# Nanobody substitutions against an XRE family transcriptional regulator

A lone histidine marked the site on this target, an XRE family transcriptional regulator. The starting nanobody hydrogen-bonded to it through CDR3, while also reaching an alanine-rich helix and an aspartate-bearing loop. All structures and binding effects described here were computed, and however plausible, they remain unmeasured predictions.

Target sequence: MKKIPLSKYLEEHGTQAALAAALGVNQSAISQMVRAGRSIEITLYDDGSIEANEIRPIPARPKRTAA

Starting nanobody: EVQLLESGGGLVQPGGSLRLSCAASGFTISSPFMSWVRQAPGKGPEWVSGISSGGGNTYYADSVKGRFTISRDNSKNTLYLQMNSLRAEDTAVYYCARGVDLIRALSGDYRGQGTLVTVSS

Structure prediction before any mutation:
């Protein structure tokens, strides 16, 4: 599997339309992520499937929550 | 192992039609997002069309909307691209691929040999 920042993905790997299609979201959602400067990471799996996740720094003391 | 075998390309006149086929083995064609990608001589790859897992949604690049139709036949494990109203700019090698990633779609491990479509008078 390979991980790529959203901005690099859109420069080299595909269009907003193709990415939105694969993720099952409206293209406007991709456009908004770009305009907002969100830290989105695209994961490319070996089977050709794709995921998108927002990446943010983990604080020095992670929160714990009871189930 | 995964294999994809494209066929159905050829020489056609502008305004003509072709149907491309992609036989899949090693996976169920309805399970992943599937795409058609093309590469014209001397140009970079272009995503053309995609179909969602389960086949509920179809997607097209603006350059082919209204002219091309993607479909699949799960009983034959085969993906199709019906191309109508063909133009000279549609001349390219066409590949079927899992997913939407252009770099991976053109690597030897994620595509077949491709099928050439030439649109010329």
């Amino acid at each position: 599997m390979k991980k790529i920042p959203l901005s690099k993905y859109l420069e080299e790997h595909g269009t907003q339309a193709a990415l939105a299609a694969a993720l099952g979201v409206n293209q406007s959602a991709i456009s908004q992520m770009v305009r907002a400067g969100r830290s989105i990471e695209i994961t490319l799996y070996d089977d050709g499937s794709i995921e998108a996740n927002e990446i943010r720094p983990i604080p020095a003391r992670p929160k714990r929550t009871a189930a | 192992e995964v294999q994809l075998l494209e066929s159905g390309g050829g020489l056609v006149q502008p305004g003509g039609s072709l149907r491309l086929s992609c036989a899949a083995s090693g996976f169920t064609i309805s399970s992943p997002f599937m795409s058609w990608v093309r590469q014209a001589p001397g140009k970079g790859p272009e995503w053309v069309s995609g179909i969602s897992s389960g086949g509920g949604n179809t997607y097209y690049a603006d350059s082919v909307k209204g002219r091309f139709t993607i479909s699949r036949d799960n009983s034959k494990n085969t993906l199709y691209l019906q191309m109508n109203s063909l133009r000279a700019e549609d001349t390219a090698v066409y590949y079927c691929a899992r997913g939407v990633d252009l770099i991976r779609a053109l690597s030897g491990d994620y595509r077949g040999q491709g099928t050439l479509v030439t649109v010329s008078s």

Numbering is sequential along each chain and follows no antibody scheme. At the start, binder D101, L102 and I103 surrounded target H13. Binder F33, W47, Y59 and V100 covered target A18, A21 and A22, while binder R98, R104 and Y110 met the target's strand and loop from L44 to D47.

1. R98Y with L102Y, both in CDR3, underperformed the starting design in silico. R98 had rested against target D47, and L102 had touched target H13 and G14, sharing a backbone hydrogen bond with H13. The variant had no reliable pose. Losing a positive charge beside an aspartate or adding two bulky rings could have been responsible.

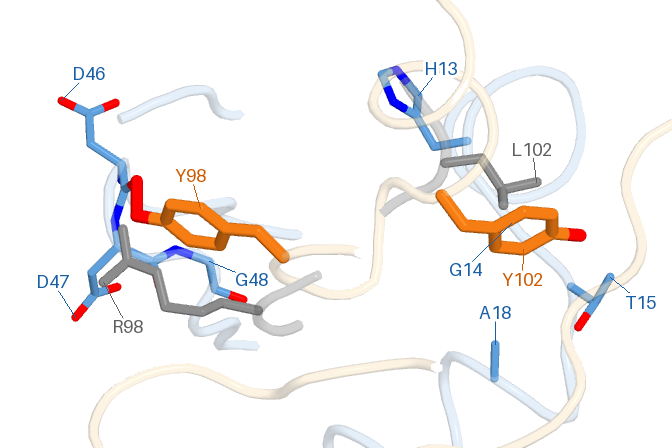
L102Y and R98Y near target H13, G14 and D47, with old side chains gray, new ones orange and target residues blue. Throughout, dashed lines are the polar contacts of just the one model drawn; a bond that most other predictions lack is treated as absent in the text.

2. The CDR3 pair G99Q and V100W also underperformed the start in silico. G99 had grazed target G48, and V100 had lain against target A18 and A22. No dependable placement emerged, but both substitutions added considerable volume, so crowding was a plausible cause.

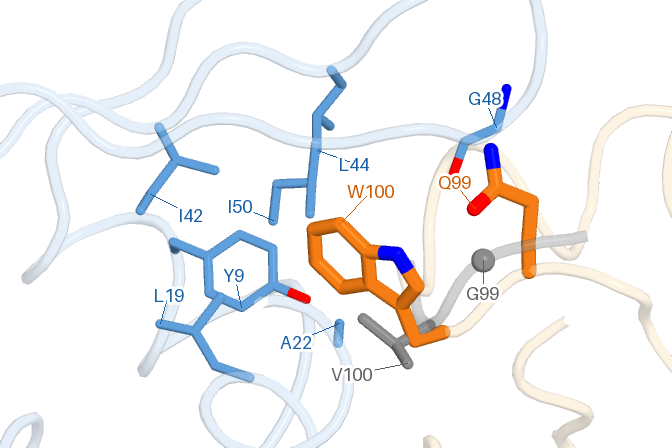
V100W and G99Q near target Y9, A22, L44 and G48.

3. P32I and F33T in CDR1 together outperformed the start in silico and were carried forward. Where proline had made no lasting contact, I32 lay against target D47, G48 and S49. T33 kept phenylalanine's contacts with target A21 and A22 and added a hydrogen bond to the A21 backbone. Binder W47 gained target A17, and binder Y59 gained target A20 and a hydrogen bond to the V25 backbone, although binder R98 lost its packing against target D47. The smaller threonine may have let the helix settle closer, but neither substitution was tested alone.

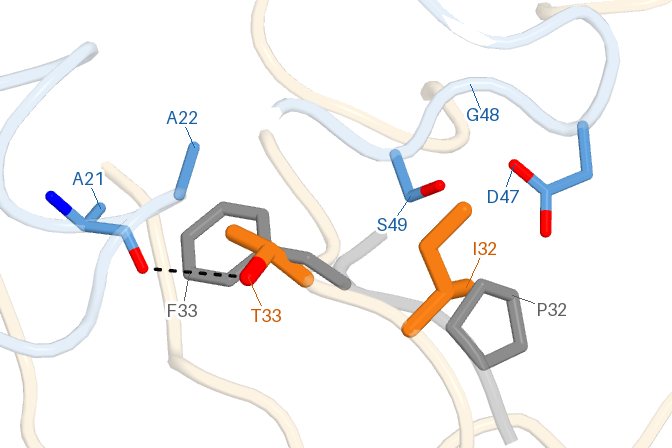
F33T and P32I with target A21, A22, D47, G48 and S49.

4. With T33I, the nanobody underperformed the best design so far in silico. Isoleucine branches like threonine but is larger and lacks the hydroxyl that could bond to the backbone of target A21. The new pose was uncertain, but the result suggested that this position suited a small hydrogen-bond donor.

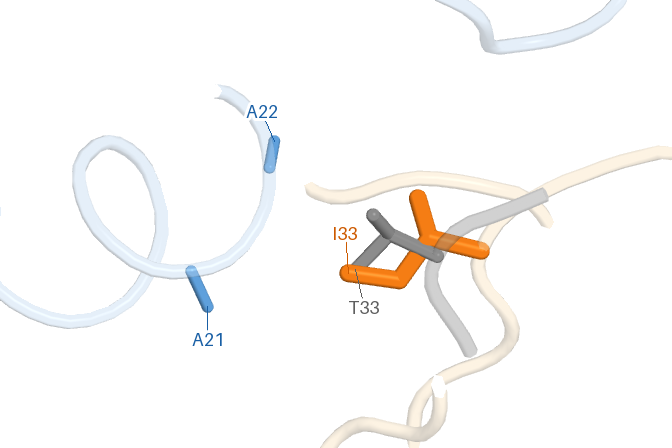
T33I beside target A21 and A22.

5. Combining I103K and A105L in CDR3 outperformed the best design so far in silico, and both were kept. I103 had leaned on target E12 and H13. Lysine preserved the histidine contact and formed a salt bridge with E12, while binder L102 lost its packing against H13. Position 105 made no consistent contact with either side chain, making the charge pair the likelier explanation.

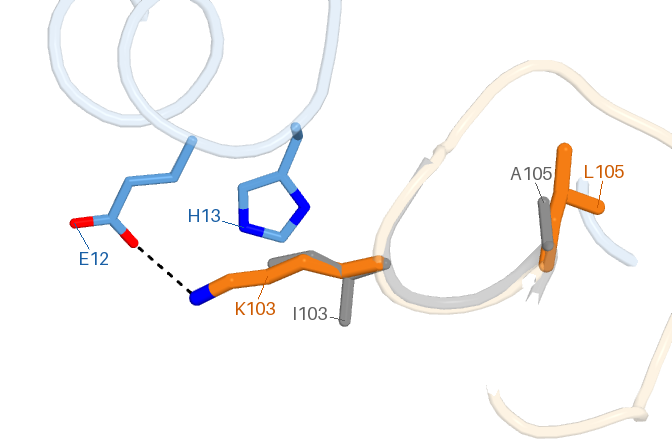
I103K and A105L with target E12 and H13.

6. V100M plus K103N underperformed the best design so far by a wide margin in silico, and could not be placed reliably. Neutral asparagine could not reproduce lysine's salt bridge to target E12, and methionine may have been too long for valine's place against target A18 and A22.

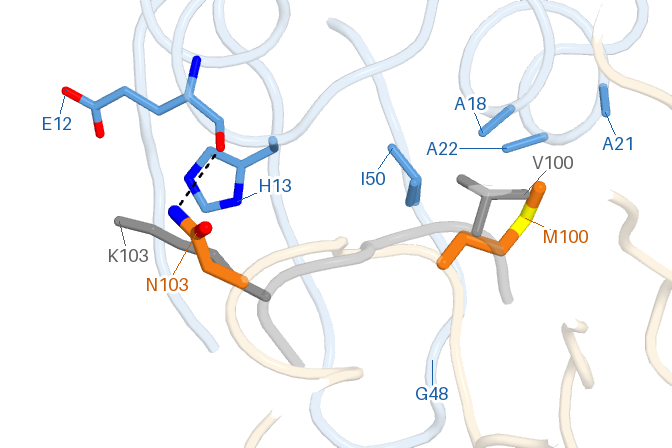
V100M and K103N near target E12, H13, A18 and A22.

7. R98N and L102N greatly underperformed the best design so far in silico. R98 had been hydrogen-bonded to the backbone of target D47, and L102 to that of target H13. Asparagine may have been too short to replace arginine. The bond at 102 used only main-chain atoms, so without a trustworthy pose the effect of that side chain remained unclear.

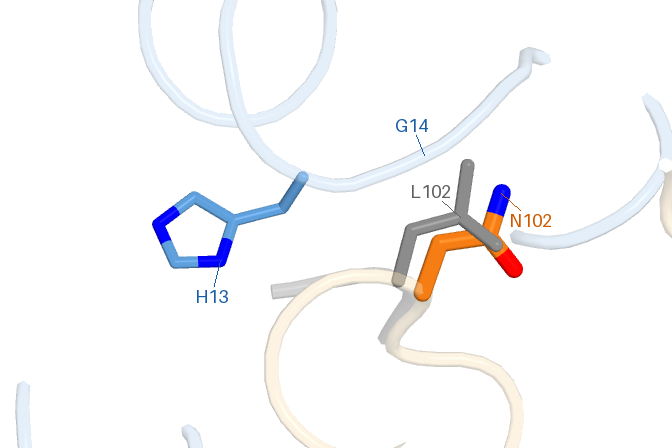
L102N beside target H13 and G14.

8. Pairing D101I with Y110N in CDR3 gave a variant that heavily underperformed the best design so far in silico. D101 had hydrogen-bonded to target H13, while Y110 had covered target D46 through G48 and bonded to the D46 backbone. The new contacts were unresolved, but removing both a hydrogen-bond acceptor and a broad ring may have loosened two parts of the interface.

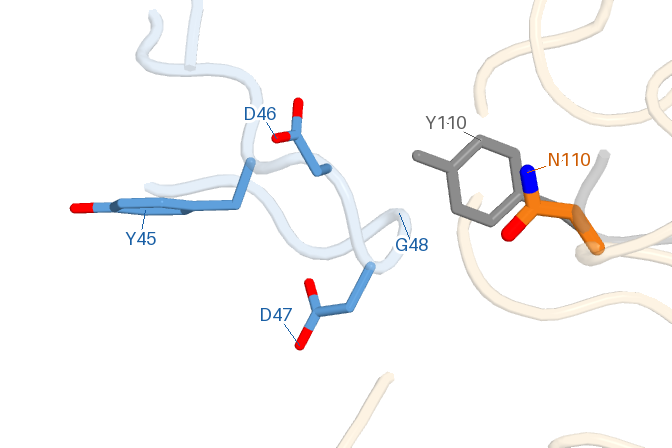
Y110N beside target Y45, D46, D47 and G48.

9. Y110S alone underperformed the best design so far in silico. Serine kept a hydroxyl but held none of tyrosine's contacts with the target loop, probably for lack of reach. Binder R98 lost its hydrogen bond to target D47, binder R104 exchanged a bond to the backbone of target Y45 for one to D46, and binder K103 approached the like-charged target K2.

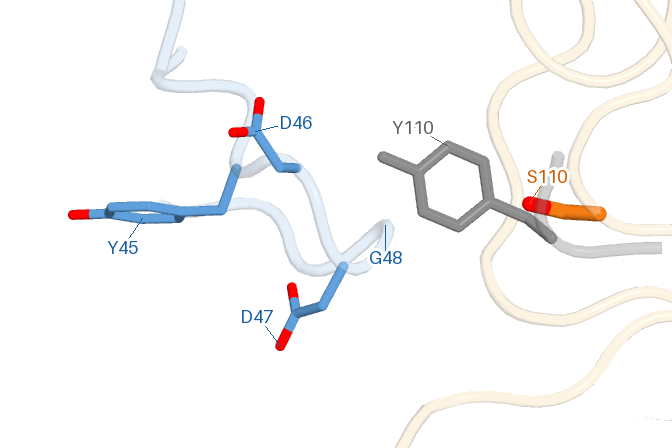
Y110S beside target Y45, D46, D47 and G48.

10. In CDR2, S52L with Y59S underperformed the best design so far in silico. L52 settled against target G24, which serine had only brushed. S59 retained target A21 but gave up tyrosine's contact with A20 and its bond to the V25 backbone. Binder T33 also lost its hold on target A21. The added leucine contact apparently did not offset these losses.

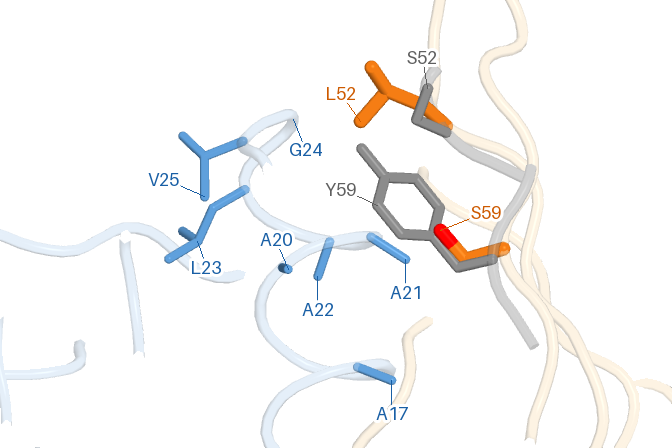
Y59S and S52L near target A20, A21, G24 and V25.

11. T33R together with S52I severely underperformed the best design so far in silico. T33 had fitted against target A21 and A22, with S52 just reaching target A21 and G24. No credible pose was found. Larger side chains may have had too little room at this helix end, in keeping with T33I.

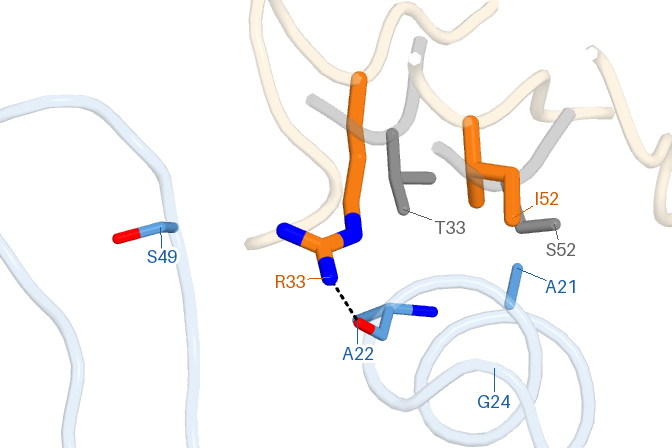
T33R and S52I near target A21, A22, G24 and S49.

12. The single substitution Y59D greatly underperformed the best design so far in silico, leaving the pose undetermined. Tyrosine had spanned target A20 and A21 and reached the V25 backbone. A short, charged aspartate would be expected to cover those methyl groups poorly and to be costly to bury.

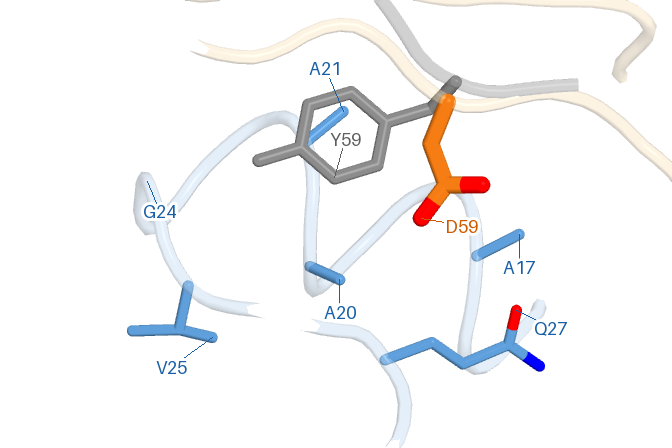
Y59D near target A17, A20, A21 and V25.

13. Y59W and L102F likewise underperformed the best design so far by a large margin in silico. Tryptophan kept an aromatic surface but lacked tyrosine's hydroxyl for the target V25 backbone, while phenylalanine added bulk beside target H13. With no reliable placement, the cause could not be assigned to either.

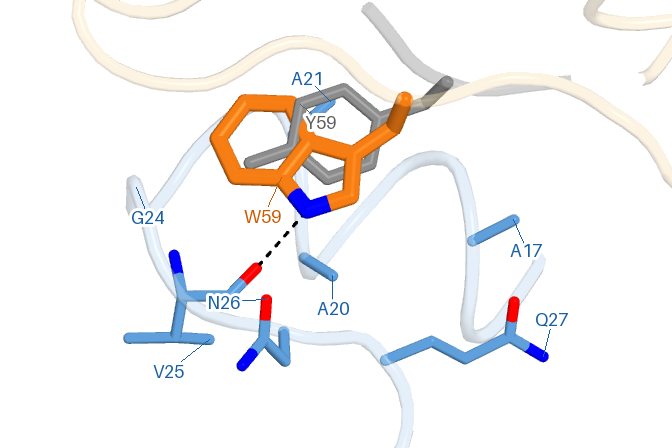
Y59W near target A20, A21, V25 and N26.

14. A variant carrying G99A and D101I sharply underperformed the best design so far in silico and had no convincing pose. Alanine added a methyl where glycine had skimmed target G48, and isoleucine removed the carboxylate beside target H13. Both trials containing D101I fared very poorly, which hinted that its hydrogen bond mattered, though neither isolated it.

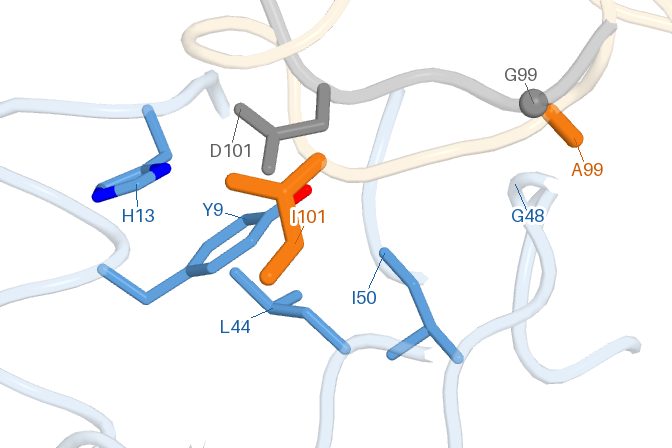
D101I and G99A, laid onto the earlier design's pose, near target Y9, H13, L44 and G48.

15. V100A outperformed the best design so far in silico and was retained. Valine had touched target A18 and A22. Alanine kept A18, and its backbone formed a hydrogen bond to target Y9. The smaller side chain may have let CDR3 sit more comfortably, even though binder K103 came near the positive target K2.

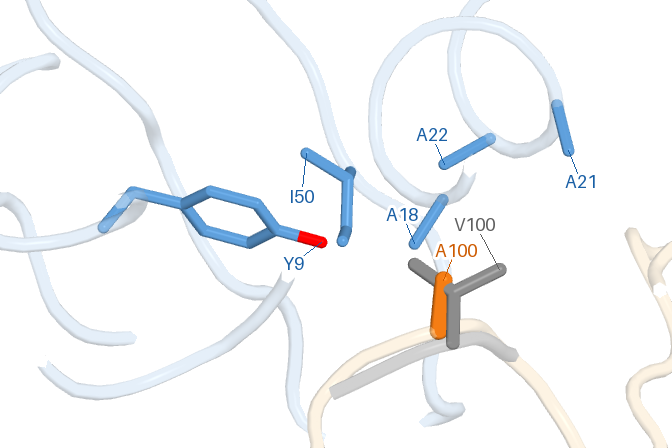
V100A near target Y9, A18 and A22.

16. R98K combined with K103D underperformed the best design so far by a wide margin in silico. K98 only brushed target D47 and G48, without arginine's hydrogen bond to the D47 backbone. D103 stayed against target H13 but traded the salt bridge with target E12 for one with K2. That new pairing apparently could not compensate for the interactions lost.

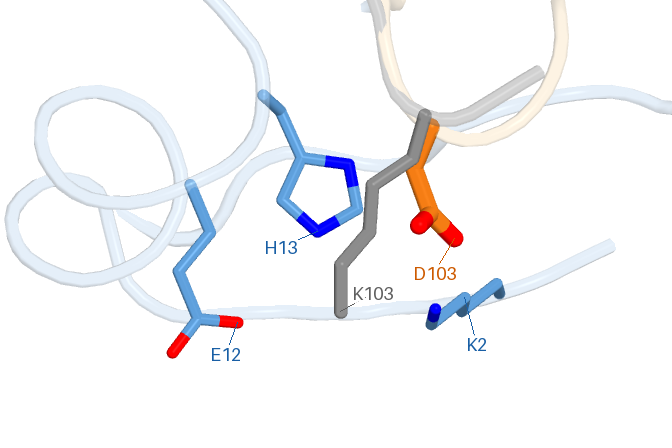
K103D with target K2, E12 and H13.

17. G55S in CDR2 and D109G in CDR3 outperformed the best design so far in silico, and both were carried forward. Neither position had a stable target contact before or after. Binder R104 gained packing and a hydrogen bond at the backbone of target G48, while binder A100 lost its bond to target Y9. Direct contacts did not explain the gain. A change in loop shape, or less negative charge facing an acidic site, may have contributed.

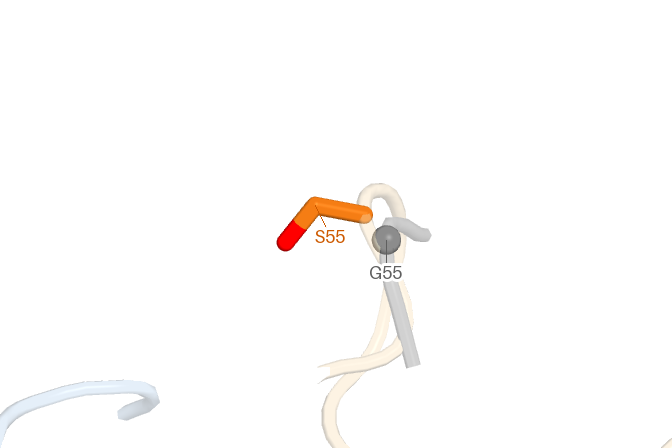
G55S, with no target residue close enough to be drawn.

18. The reversion K103I underperformed the best design so far in silico. Isoleucine still touched target E12 and H13 but could form no salt bridge. Binder R104 lost target G48, and binder Y110 lost target D47. Contacts gained by binder A100, D101 and L102 with target Y9, L44 and H13, respectively, did not make up the difference. This isolated the lysine's benefit and supported the charge explanation in trial 5.

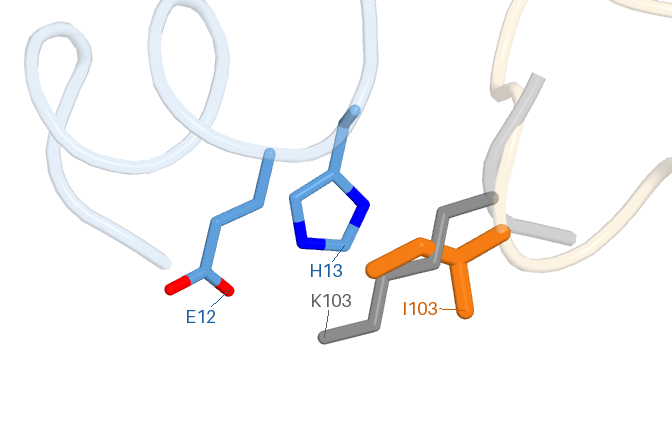
K103I beside target E12 and H13.

19. Reverting two positions, A100V and K103I, also underperformed the best design so far in silico. Valine regained target A22, but the salt bridge to target E12 disappeared again, and binder R104 left target G48 and bonded to the L44 backbone. Since K103I had been unfavorable alone, valine's share was uncertain.

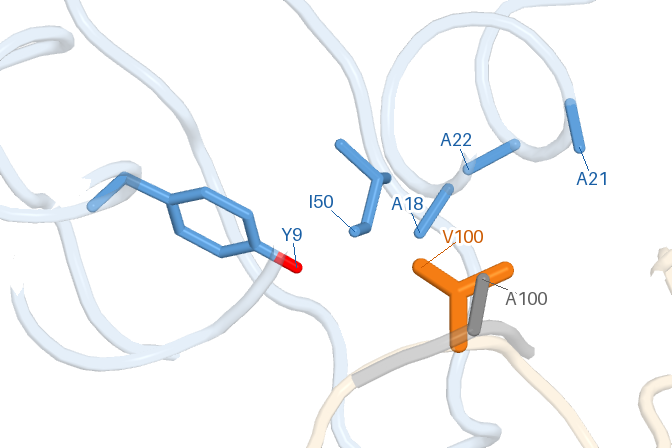
A100V near target Y9, A18 and A22.

The overall best design came from trial 17 and carried P32I, F33T, G55S, V100A, I103K, A105L and D109G. It far outperformed the start in silico, with a confidently predicted interface.

Final nanobody: EVQLLESGGGLVQPGGSLRLSCAASGFTISSITMSWVRQAPGKGPEWVSGISSGSGNTYYADSVKGRFTISRDNSKNTLYLQMNSLRAEDTAVYYCARGADLKRLLSGGYRGQGTLVTVSS

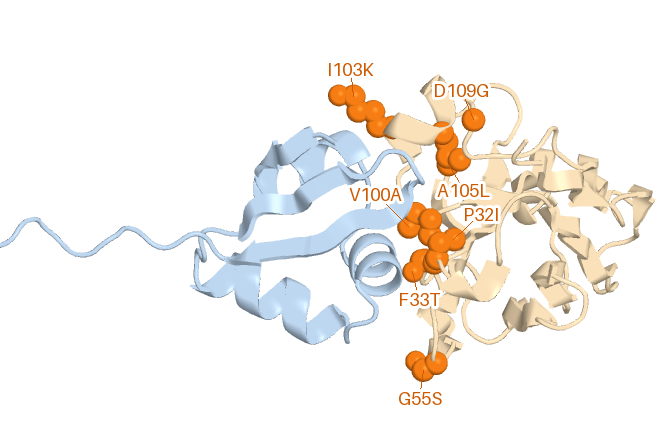
The final complex, with the target pale blue, the binder pale orange and side chains that differ from the start as orange spheres.

Along the target's alanine-rich helix, the predictions favored small binder residues: a hydrogen-bonding threonine at 33 and alanine at 100. These were accompanied by binder W47, which was never varied, and a tyrosine at 59 long enough to reach the target V25 backbone. Around target H13, they favored lysine at binder position 103 to pair with target E12, alongside binder D101 and L102, although those two were changed only in pairs. At the target's acidic loop, the preferred model used binder I32 for packing and binder R98, R104 and Y110 for hydrogen bonds to the backbone.

The predictions argued against enlarging binder residue 33, shortening either Y59 or Y110, or removing the positive charge at 103. Paired substitutions also cautioned against bulk at 99 and 100 and against replacing R98, D101 or L102. Overall, they favored compact side chains where the helix lay close, long hydrogen-bond donors where the target's backbone was within reach, and a positive charge facing target E12.